A design review of a computed minibinder against a bacterial arsenate reductase

The target is an arsenate reductase from unclassified Flavobacteriaceae, and the sequence used may be one domain of the protein. Enzymes of this kind reduce arsenate to arsenite. The binder is an 83-residue minibinder that sits against a mixed surface of the target, made of helix, strand and loop. Structures and outcomes alike came from a structure prediction model; they are plausible guesses, and nothing here was measured.

Target sequence: MLHVFHNPRCKKSREAILFLKEKNLKFTEILYIKNGLSKDIIQSILEKLRIEPKDLLRTQEKIWKESYKNKNLNKKKLIDIIIEHPKLLERPIIISHDSGIIGRPIERLKSFIKSSKF

Starting binder sequence: GEVERFERLLRALPPNARRVLTQIYYVLAIRAPDAIEKVQGSEEIEPTPENLVRIFRELSEDVRREVHRQAERIIERYRRRNQ

Here is the predicted structure of the unmutated complex.
């Protein structure tokens, strides 16, 4: 079973969901905009995916450009910003038994599913 | 042991703490998706104290300690915001 950090308002997040449905893969949706994030959730994502906080950050968002662009922010502060503004979390995030990825572009998700044991 | 302490931690939450239990479930989904699958198969379950304890029981000792600490921090932040 896969677990997907999903934003229904995001085209690429919806594409990932459709792909998984088309492949008849079982998954759950983590609706993090609705249910919120915590420091522990973000730290768990970082460890599972083996990435840094900057890799989770959507720097094209208006709130980022207006409030945080051009600031030298440490790892702890970046995580706090994502908790305060969950839209800043990159999506979709696909969690499997042994690893996880940011599932965009869709080719990355396709490769991840091919290499996974289901 | 640790499973009983985890259960007491979750059962001490007020009935309206669904969001906290959901965030603990998200930690489990990231760290131990196989344990979730083992308990429920392919269907989503409600993140109740009972169901989270069932998943927690399937964890290895190292993962239990980490998840327990994460759950404690999530609950502590919840209590501070809802004072």

The site can be read as three neighboring patches. One is helical, with Asn35, Asp40, Ile41, Ser44, Ile45, Glu47 and Lys48 of the target, and it mixes greasy side chains with charged ones. The second is strand, with His3, Phe5, Thr28 and Ile30. The third is loop, with Met1, Lys26, Gly36, Ser38, Ser96, His97 and Asp98. The starting binder met the helical patch mainly with its helices 2 and 5, and the strand and loop patches with helix 3, the loop after it and part of helix 2. Each mutant below was compared with the parent sequence, meaning the best design up to that point.

The first mutant carried two mutations on helix 2 of the binder, Arg19Leu and Arg31Asn. It underperformed the parent sequence in silico by a wide margin, and the parent was kept. Arg19 had hydrogen-bonded to the backbone of the target's Asn35 and lain against that residue. Arg31 had hydrogen-bonded to Ser44 and formed a salt bridge with Glu47. The model could not place either new side chain reliably. Both mutations removed a positive charge, which may have cost the Glu47 salt bridge in particular, but the pair was made together and the blame cannot be divided.

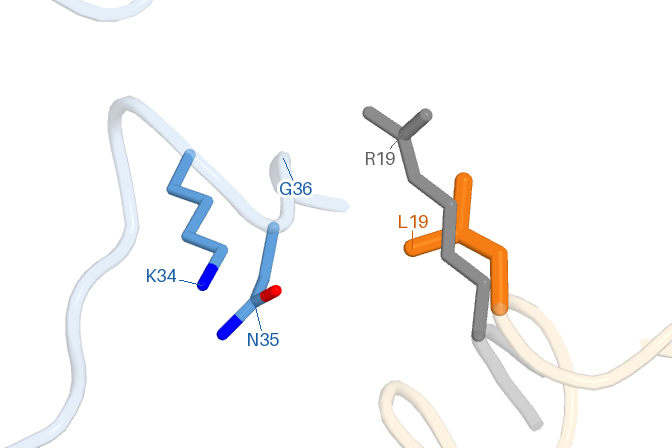
Close-up of the binder's Arg19Leu, with the old side chain in gray, the new one in orange and the target's Lys34, Asn35 and Gly36 in blue. Each close-up shows one of several predicted models, with close polar atoms joined by dashes; the text goes by what most predictions agree on, which may be fewer bonds.

The next mutant had a single mutation on helix 3, Ile36Ser. It was predicted to weaken binding, clearly though not drastically, so the parent sequence stayed unchanged. Ile36 had rested against the target's His3, whereas Ser36 made only marginal contact with it. The neighboring Pro33 picked up a contact with Ser96 of the target, which evidently did not make up the difference. The likely reason is size and polarity: serine is small and polar, and offers little greasy surface to bury.

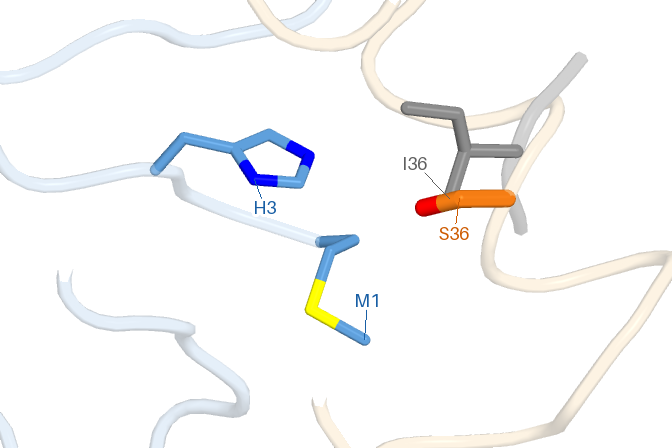
Close-up of the binder's Ile36Ser, with the old side chain in gray, the new one in orange and the target's Met1 and His3 in blue.

Gln23Asn, on helix 2, shortened a side chain while keeping its amide. This mutant came out far behind the parent sequence in the prediction and was not carried forward. Gln23 had hydrogen-bonded to the backbone of the target's Asn35 and packed against Ile41. For Asn23 the model gave no dependable placement, so its new contacts cannot be read. Since the two residues share the same chemistry and differ in length, the shorter one perhaps failed to reach both partners.

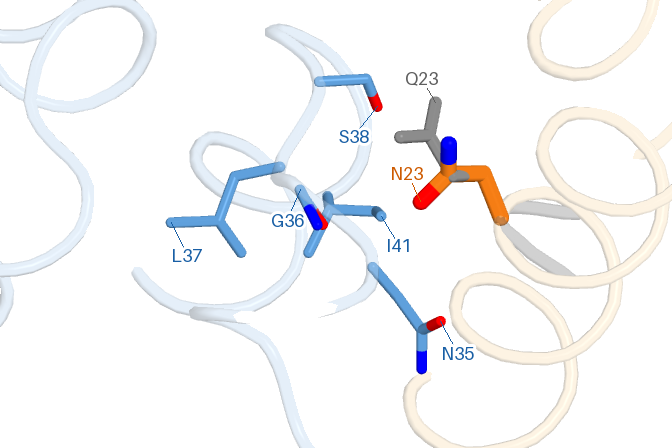
Close-up of the binder's Gln23Asn, with the old side chain in gray, the new one in orange and the target's Asn35, Gly36, Leu37, Ser38 and Ile41 in blue.

Asp34Gln replaced an acid with a longer, neutral amide on helix 3. The mutant outperformed the parent sequence in silico, and Gln34 was carried forward into a new parent. Asp34 had both hydrogen-bonded to and packed against His97 in a target loop. Gln34 kept the packing, but the hydrogen bond was no longer seen. Losing a hydrogen bond would not by itself suggest a gain, so the contacts leave this improvement unexplained.

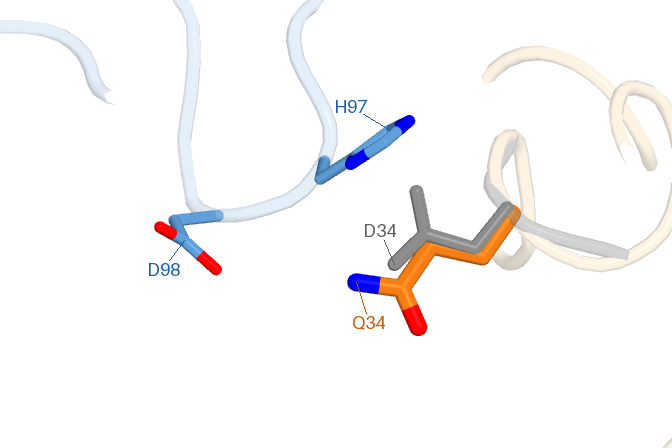
Close-up of the binder's Asp34Gln, with the old side chain in gray, the new one in orange and the target's His97 and Asp98 in blue.

On helix 5, Ile74Leu swapped one greasy side chain for another of the same size. Predicted affinity decreased sharply, and the parent sequence, now with Gln34, was retained. Ile74 had packed against Asp40 on the target's helical patch, while Leu74 had no reliable modelled position. The two side chains differ only in where they branch, so shape may matter here, but the contacts do not account for so large a drop.

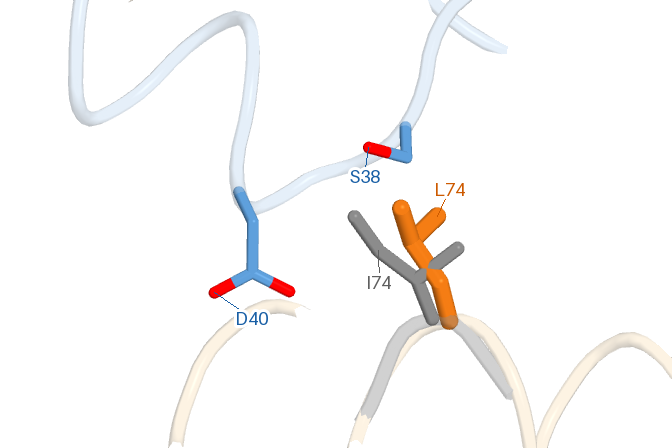
Close-up of the binder's Ile74Leu, the variant laid onto the earlier design's pose, with the old side chain in gray, the new one in orange and the target's Ser38 and Asp40 in blue.

The next mutant combined Glu37Ser on helix 3 with Glu66Tyr on helix 5. Together they were expected to hurt binding badly, and neither was kept. In the parent sequence Glu37 hydrogen-bonded to the target's His97, while Glu66 sat near Glu47, an uncomfortable pairing of like charges. Neither replacement could be placed with confidence. Removing the acid at position 37 may have cost more than easing the repulsion at 66 returned, but this mutant alone cannot separate the two.

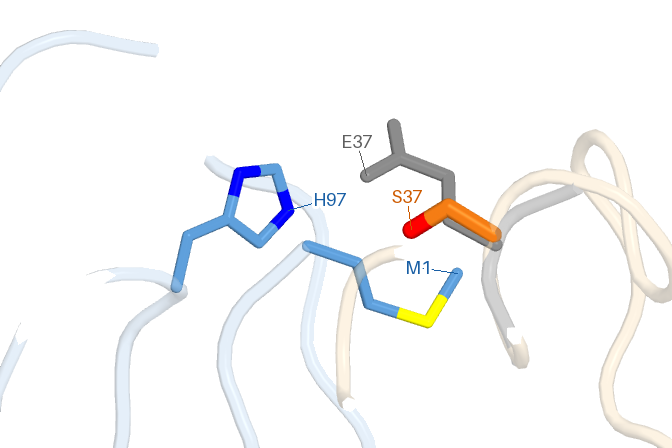
Close-up of the binder's Glu37Ser, the variant laid onto the earlier design's pose, with the old side chain in gray, the new one in orange and the target's Met1 and His97 in blue.

Ile30Leu was another exchange of greasy residues, this time at the middle of helix 2. The mutant trailed the parent sequence by a large margin in the prediction, so Ile30 stayed. Ile30 had packed against the target's Phe5, Ser44, Ile45 and Lys48, and its backbone made a hydrogen bond to Lys48. Leu30 kept that hydrogen bond and the contacts with Phe5 and Ser44, and added Ile41 and Ile95, but it gave up Ile45 and the packing on Lys48. Nearby, Gln23 moved from Ile41 to Gly36, Val27 lost its contacts with Asp40 and Ile41, and Glu66 came close to Asp40, another acid. The differently branched side chain probably fitted this pocket less well and disturbed its neighbors.

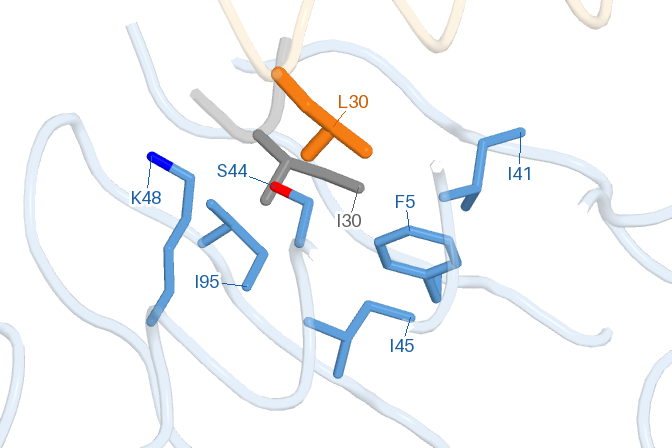
Close-up of the binder's Ile30Leu, with the old side chain in gray, the new one in orange and the target's Phe5, Ile41, Ser44, Ile45, Lys48 and Ile95 in blue.

Glu37Tyr, made alone, put a large aromatic ring where the helix 3 acid had been. It was predicted to weaken binding greatly, and the parent sequence was left as it was. Glu37 had hydrogen-bonded to the target's His97; Tyr37 found no settled position in the model. Tyrosine is bulkier and carries no negative charge, and either difference could be responsible.

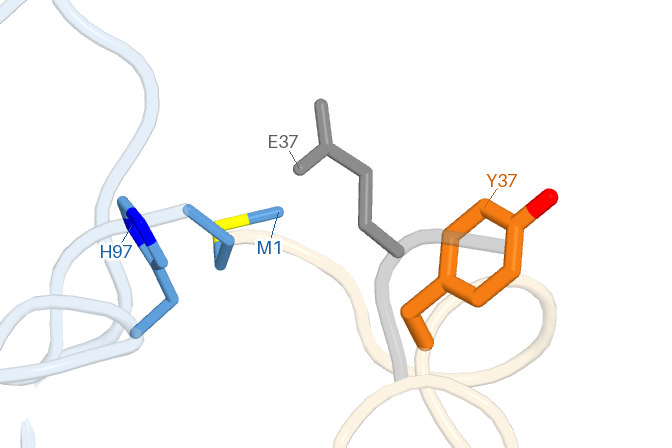
Close-up of the binder's Glu37Tyr, with the old side chain in gray, the new one in orange and the target's Met1 and His97 in blue.

Glu37Lys reversed the charge at the same position. This mutant also underperformed the parent sequence in silico by a wide margin, and Glu37 was kept. The hydrogen bond to His97 was gone, and Lys37 held no lasting contact with the target. Elsewhere Ile30 gained Ile41, but Val27 lost that same residue, Ser42 lost Lys26, and Gln70 lost its hydrogen bond to the backbone of Asp40. With serine, tyrosine and lysine all faring poorly, the simplest inference is that the acid itself is useful here, though the serine came with a second mutation.

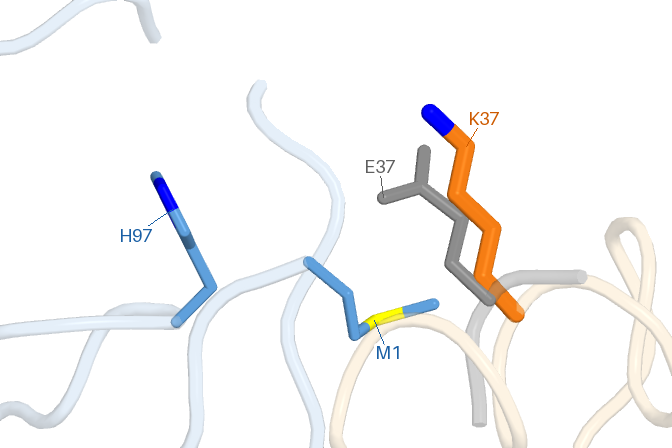
Close-up of the binder's Glu37Lys, with the old side chain in gray, the new one in orange and the target's Met1 and His97 in blue.

Arg31Tyr returned to the end of helix 2, exchanging a positive charge for an aromatic ring. Predicted affinity decreased by a large amount, and Arg31 remained in the parent sequence. The arginine had hydrogen-bonded to the target's Ser44, packed against it and bridged to Glu47. Tyr31 was not placed with any certainty. Tyrosine cannot form a salt bridge with Glu47, which is a reasonable explanation for at least part of the loss.

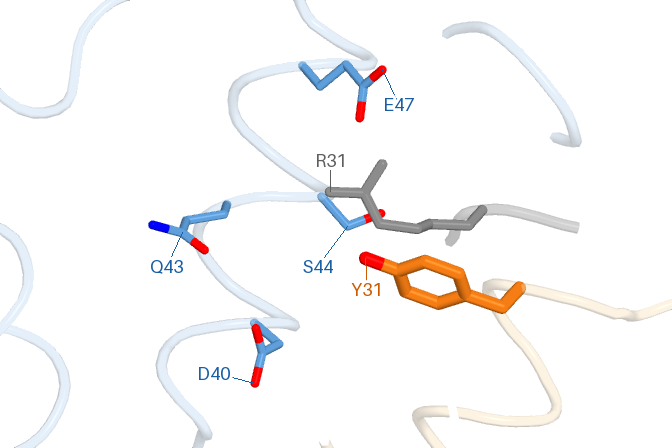
Close-up of the binder's Arg31Tyr, with the old side chain in gray, the new one in orange and the target's Asp40, Gln43, Ser44 and Glu47 in blue.

Val63Gln lay at the start of the helix 5 region, away from the interface. The mutant came out ahead of the parent sequence in the prediction, and Gln63 joined Gln34 in the new parent. Neither Val63 nor Gln63 made a lasting contact with the target. The interface therefore offers no explanation; an effect on the binder itself is possible but was not shown.

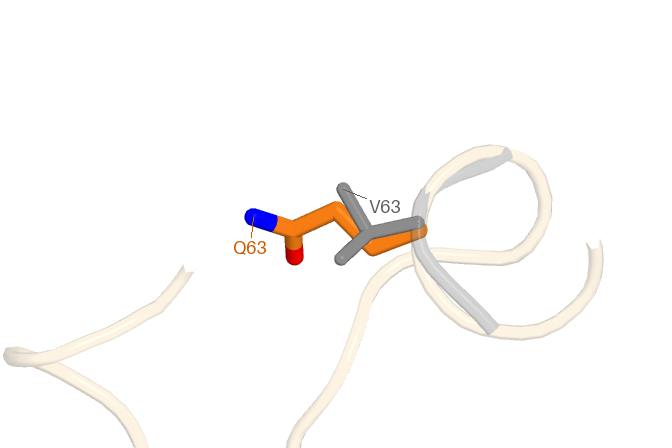
Close-up of the binder's Val63Gln, with the old side chain in gray and the new one in orange; no target residue is close enough to be drawn.

The next mutant changed two adjacent helix 2 residues at once, Tyr26Phe and Val27Leu. The pair was predicted to strengthen binding, and both mutations were carried forward. Tyr26 had packed against the target's Ile30, Asn35 and Ile41 and hydrogen-bonded to Asn35. Phe26 gave up that hydrogen bond, kept the packing and added Tyr32. Leu27 stayed against Asp40 but no longer touched Ile41. There were costs elsewhere: Gln70 lost its hydrogen bonds to the Asp40 backbone and to Ser44, and Ile74 moved off Asp40. A fully nonpolar ring may suit the greasy surroundings of position 26, but the gain belongs to the pair and cannot be assigned to either half.

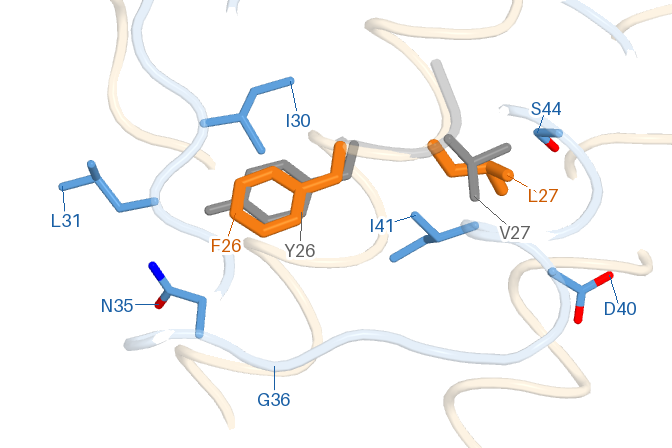
Close-up of the binder's Tyr26Phe and Val27Leu, with the old side chains in gray, the new ones in orange and the target's Ile30, Leu31, Asn35, Gly36, Asp40, Ile41 and Ser44 in blue.

Glu44Thr, in the loop after helix 3, was combined with Arg73Tyr on helix 5. This mutant fell far behind the parent sequence in the prediction, and both original residues stayed. Glu44 had packed against the target's Thr28, a contact that Thr44 did not hold. Arg73 had formed a salt bridge with Asp40, which Tyr73 only grazed. The hydrogen bond from Glu37 to His97 also vanished. Loss of the charge pairing with Asp40 is a plausible cause, but the two mutations were not tested apart.

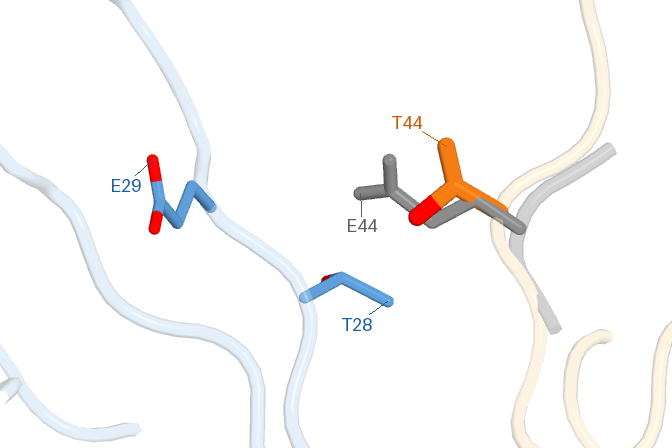
Close-up of the binder's Glu44Thr, with the old side chain in gray, the new one in orange and the target's Thr28 and Glu29 in blue.

Ala29Pro placed a proline within helix 2. It was expected to hurt binding severely, and Ala29 was retained. The small alanine had packed against the target's His3, whereas the position of Pro29 could not be modelled with confidence. Proline commonly disrupts helices, and this helix carries much of the interface, so a disturbed helix is the likeliest explanation.

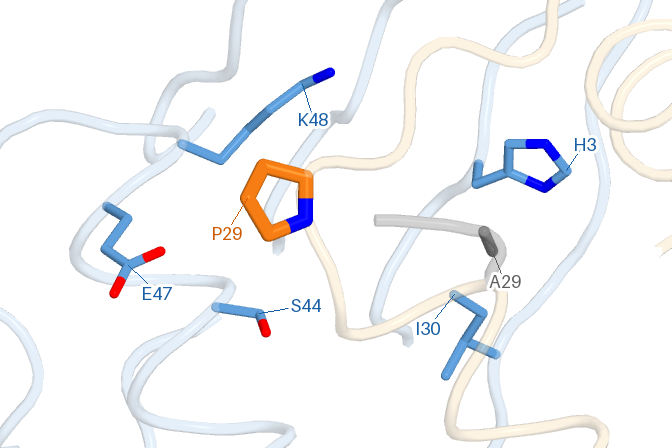
Close-up of the binder's Ala29Pro, the variant laid onto the earlier design's pose, with the old side chain in gray, the new one in orange and the target's His3, Ile30, Ser44, Glu47 and Lys48 in blue.

Another double mutant joined Ile36Tyr on helix 3 to Arg73His on helix 5. It underperformed the parent sequence in silico by a large margin, and neither mutation was adopted. Tyr36 kept the contact with the target's His3 and even added Thr28. His73, however, made only a fleeting approach to Asp40 in place of arginine's salt bridge. Phe26 also lost Tyr32, Glu44 lost Thr28, and Glu37 exchanged its hydrogen bond to His97 for one to the backbone of Met1. The weakened pairing with Asp40 may have contributed, although the larger side chain at position 36 cannot be cleared.

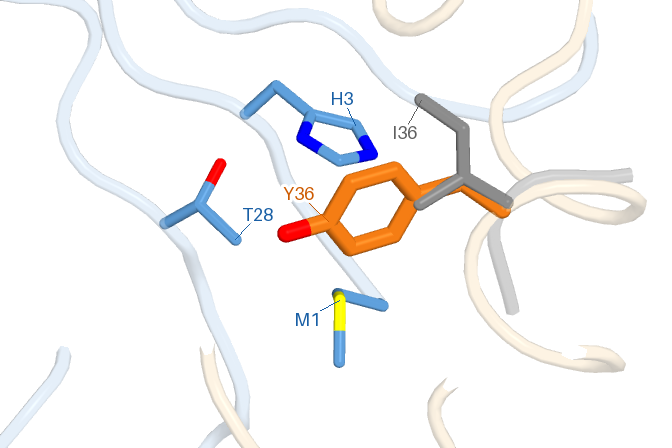
Close-up of the binder's Ile36Tyr, with the old side chain in gray, the new one in orange and the target's Met1, His3 and Thr28 in blue.

Arg31Lys kept a positive charge at the end of helix 2 but changed the group that carried it. The mutant was predicted to bind about as well as the parent sequence, and with no advantage to carry forward, Arg31 stayed. Lys31 still packed against the target's Ser44, but the hydrogen bond to Ser44 and the salt bridge with Glu47 were no longer seen. Leu27 gained a contact with Ile41, which may have offset some of that. A positive charge in the neighborhood of Glu47 may be enough, even without a defined bridge.

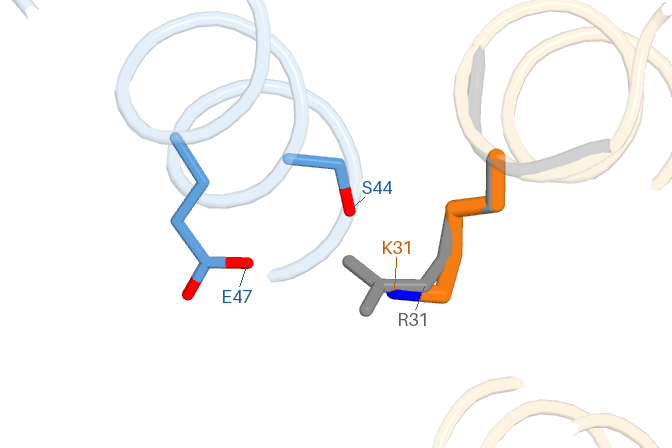
Close-up of the binder's Arg31Lys, with the old side chain in gray, the new one in orange and the target's Ser44 and Glu47 in blue.

Arg31Glu reversed the charge at that position. This mutant came out plainly behind the parent sequence in the prediction, and the arginine was kept. Glu31 preserved both the hydrogen bond to the target's Ser44 and the packing against it, but it now sat close to Glu47 with the same charge. Because the Ser44 contacts survived, repulsion between the two acids is the most natural reading of the loss.

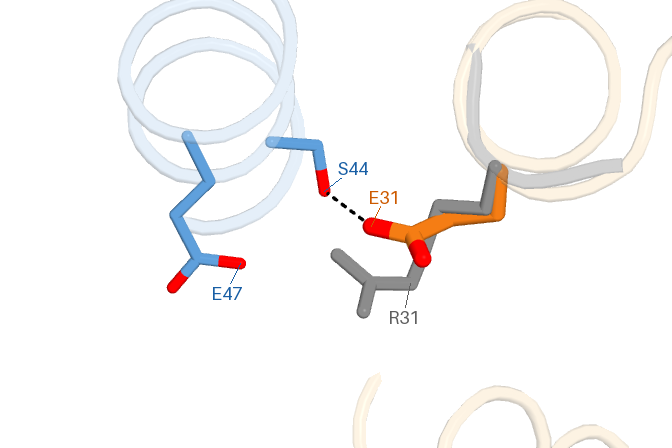
Close-up of the binder's Arg31Glu, with the old side chain in gray, the new one in orange and the target's Ser44 and Glu47 in blue.

Leu27Ala on helix 2 and Ile74Val on helix 5 trimmed two greasy side chains together. Predicted affinity decreased greatly, and the parent sequence was left intact. Leu27 had packed against the target's Asp40, and Ile74 against Ser38. Neither smaller residue received a trustworthy position in the model. Both mutations removed nonpolar bulk, which probably weakened the packing, but their separate shares are unknown.

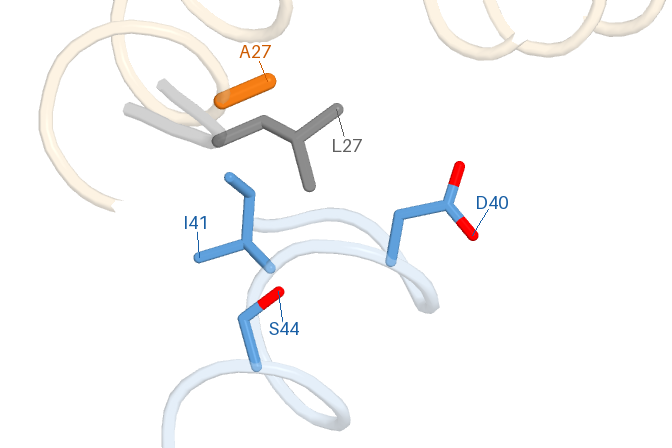
Close-up of the binder's Leu27Ala, with the old side chain in gray, the new one in orange and the target's Asp40, Ile41 and Ser44 in blue.

The best design overall was therefore the parent sequence that carried Asp34Gln, Val63Gln, Tyr26Phe and Val27Leu. It outperformed the starting binder in silico by a large margin, and its interface was modelled with confidence.

Final binder sequence: GEVERFERLLRALPPNARRVLTQIYFLLAIRAPQAIEKVQGSEEIEPTPENLVRIFRELSEDQRREVHRQAERIIERYRRRNQ

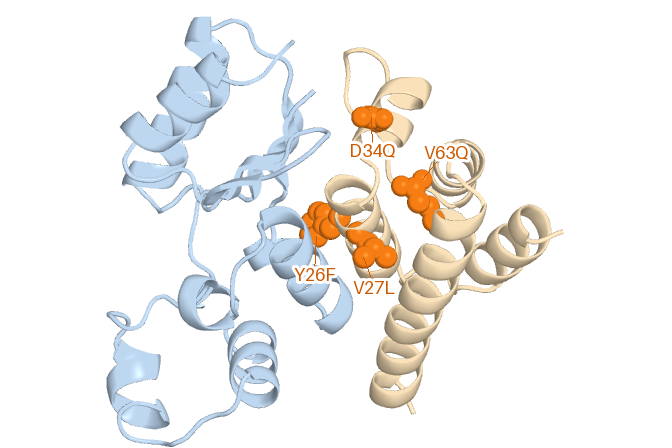
The whole final complex, with the target in pale blue, the binder in pale orange and the side chains that differ from the start shown as orange spheres.

What the predictions favor for this target is a helix 2 that is greasy in the middle and positively charged at its end. Position 30 favored isoleucine over leucine, packed among Phe5, Ile41, Ser44, Ile45 and Lys48 of the target. Phenylalanine at 26 and leucine at 27 did well as a pair, and cutting 27 back to alanine was part of a mutant that did badly. Position 23 favored glutamine, long enough to reach the backbone of Asn35, over asparagine. Position 29 favored a small residue that suits a helix, and proline there is best avoided. Position 31 wants a positive charge facing Glu47: arginine and lysine were predicted to be equivalent, while tyrosine and glutamate fell behind. Asparagine did too, but only alongside a change at Arg19, whose own role remains open.

On helix 3, the predictions favored an acid at position 37, near His97 and Met1, and a nonpolar residue at 36 against His3; serine at 36 was too small and polar, and tyrosine there was tried only with a second mutation. Glutamine at 34 was preferred to aspartate beside His97, for reasons the contacts do not show. On helix 5, arginine at 73 pairs well with Asp40, and both mutants that lacked it did poorly, though each carried another mutation. Isoleucine at 74 was favored over leucine, while valine was tested only in combination. Glutamine at 63 helped in the prediction without touching the target. Above all, a binder for this site should avoid placing acids against Glu47, and should not give up the positive charge that faces it or the greasy packing around Ile41. Glu66 still sits near Glu47 in the final design, and since its replacement was tried only together with a change at Glu37, that position remains an open question.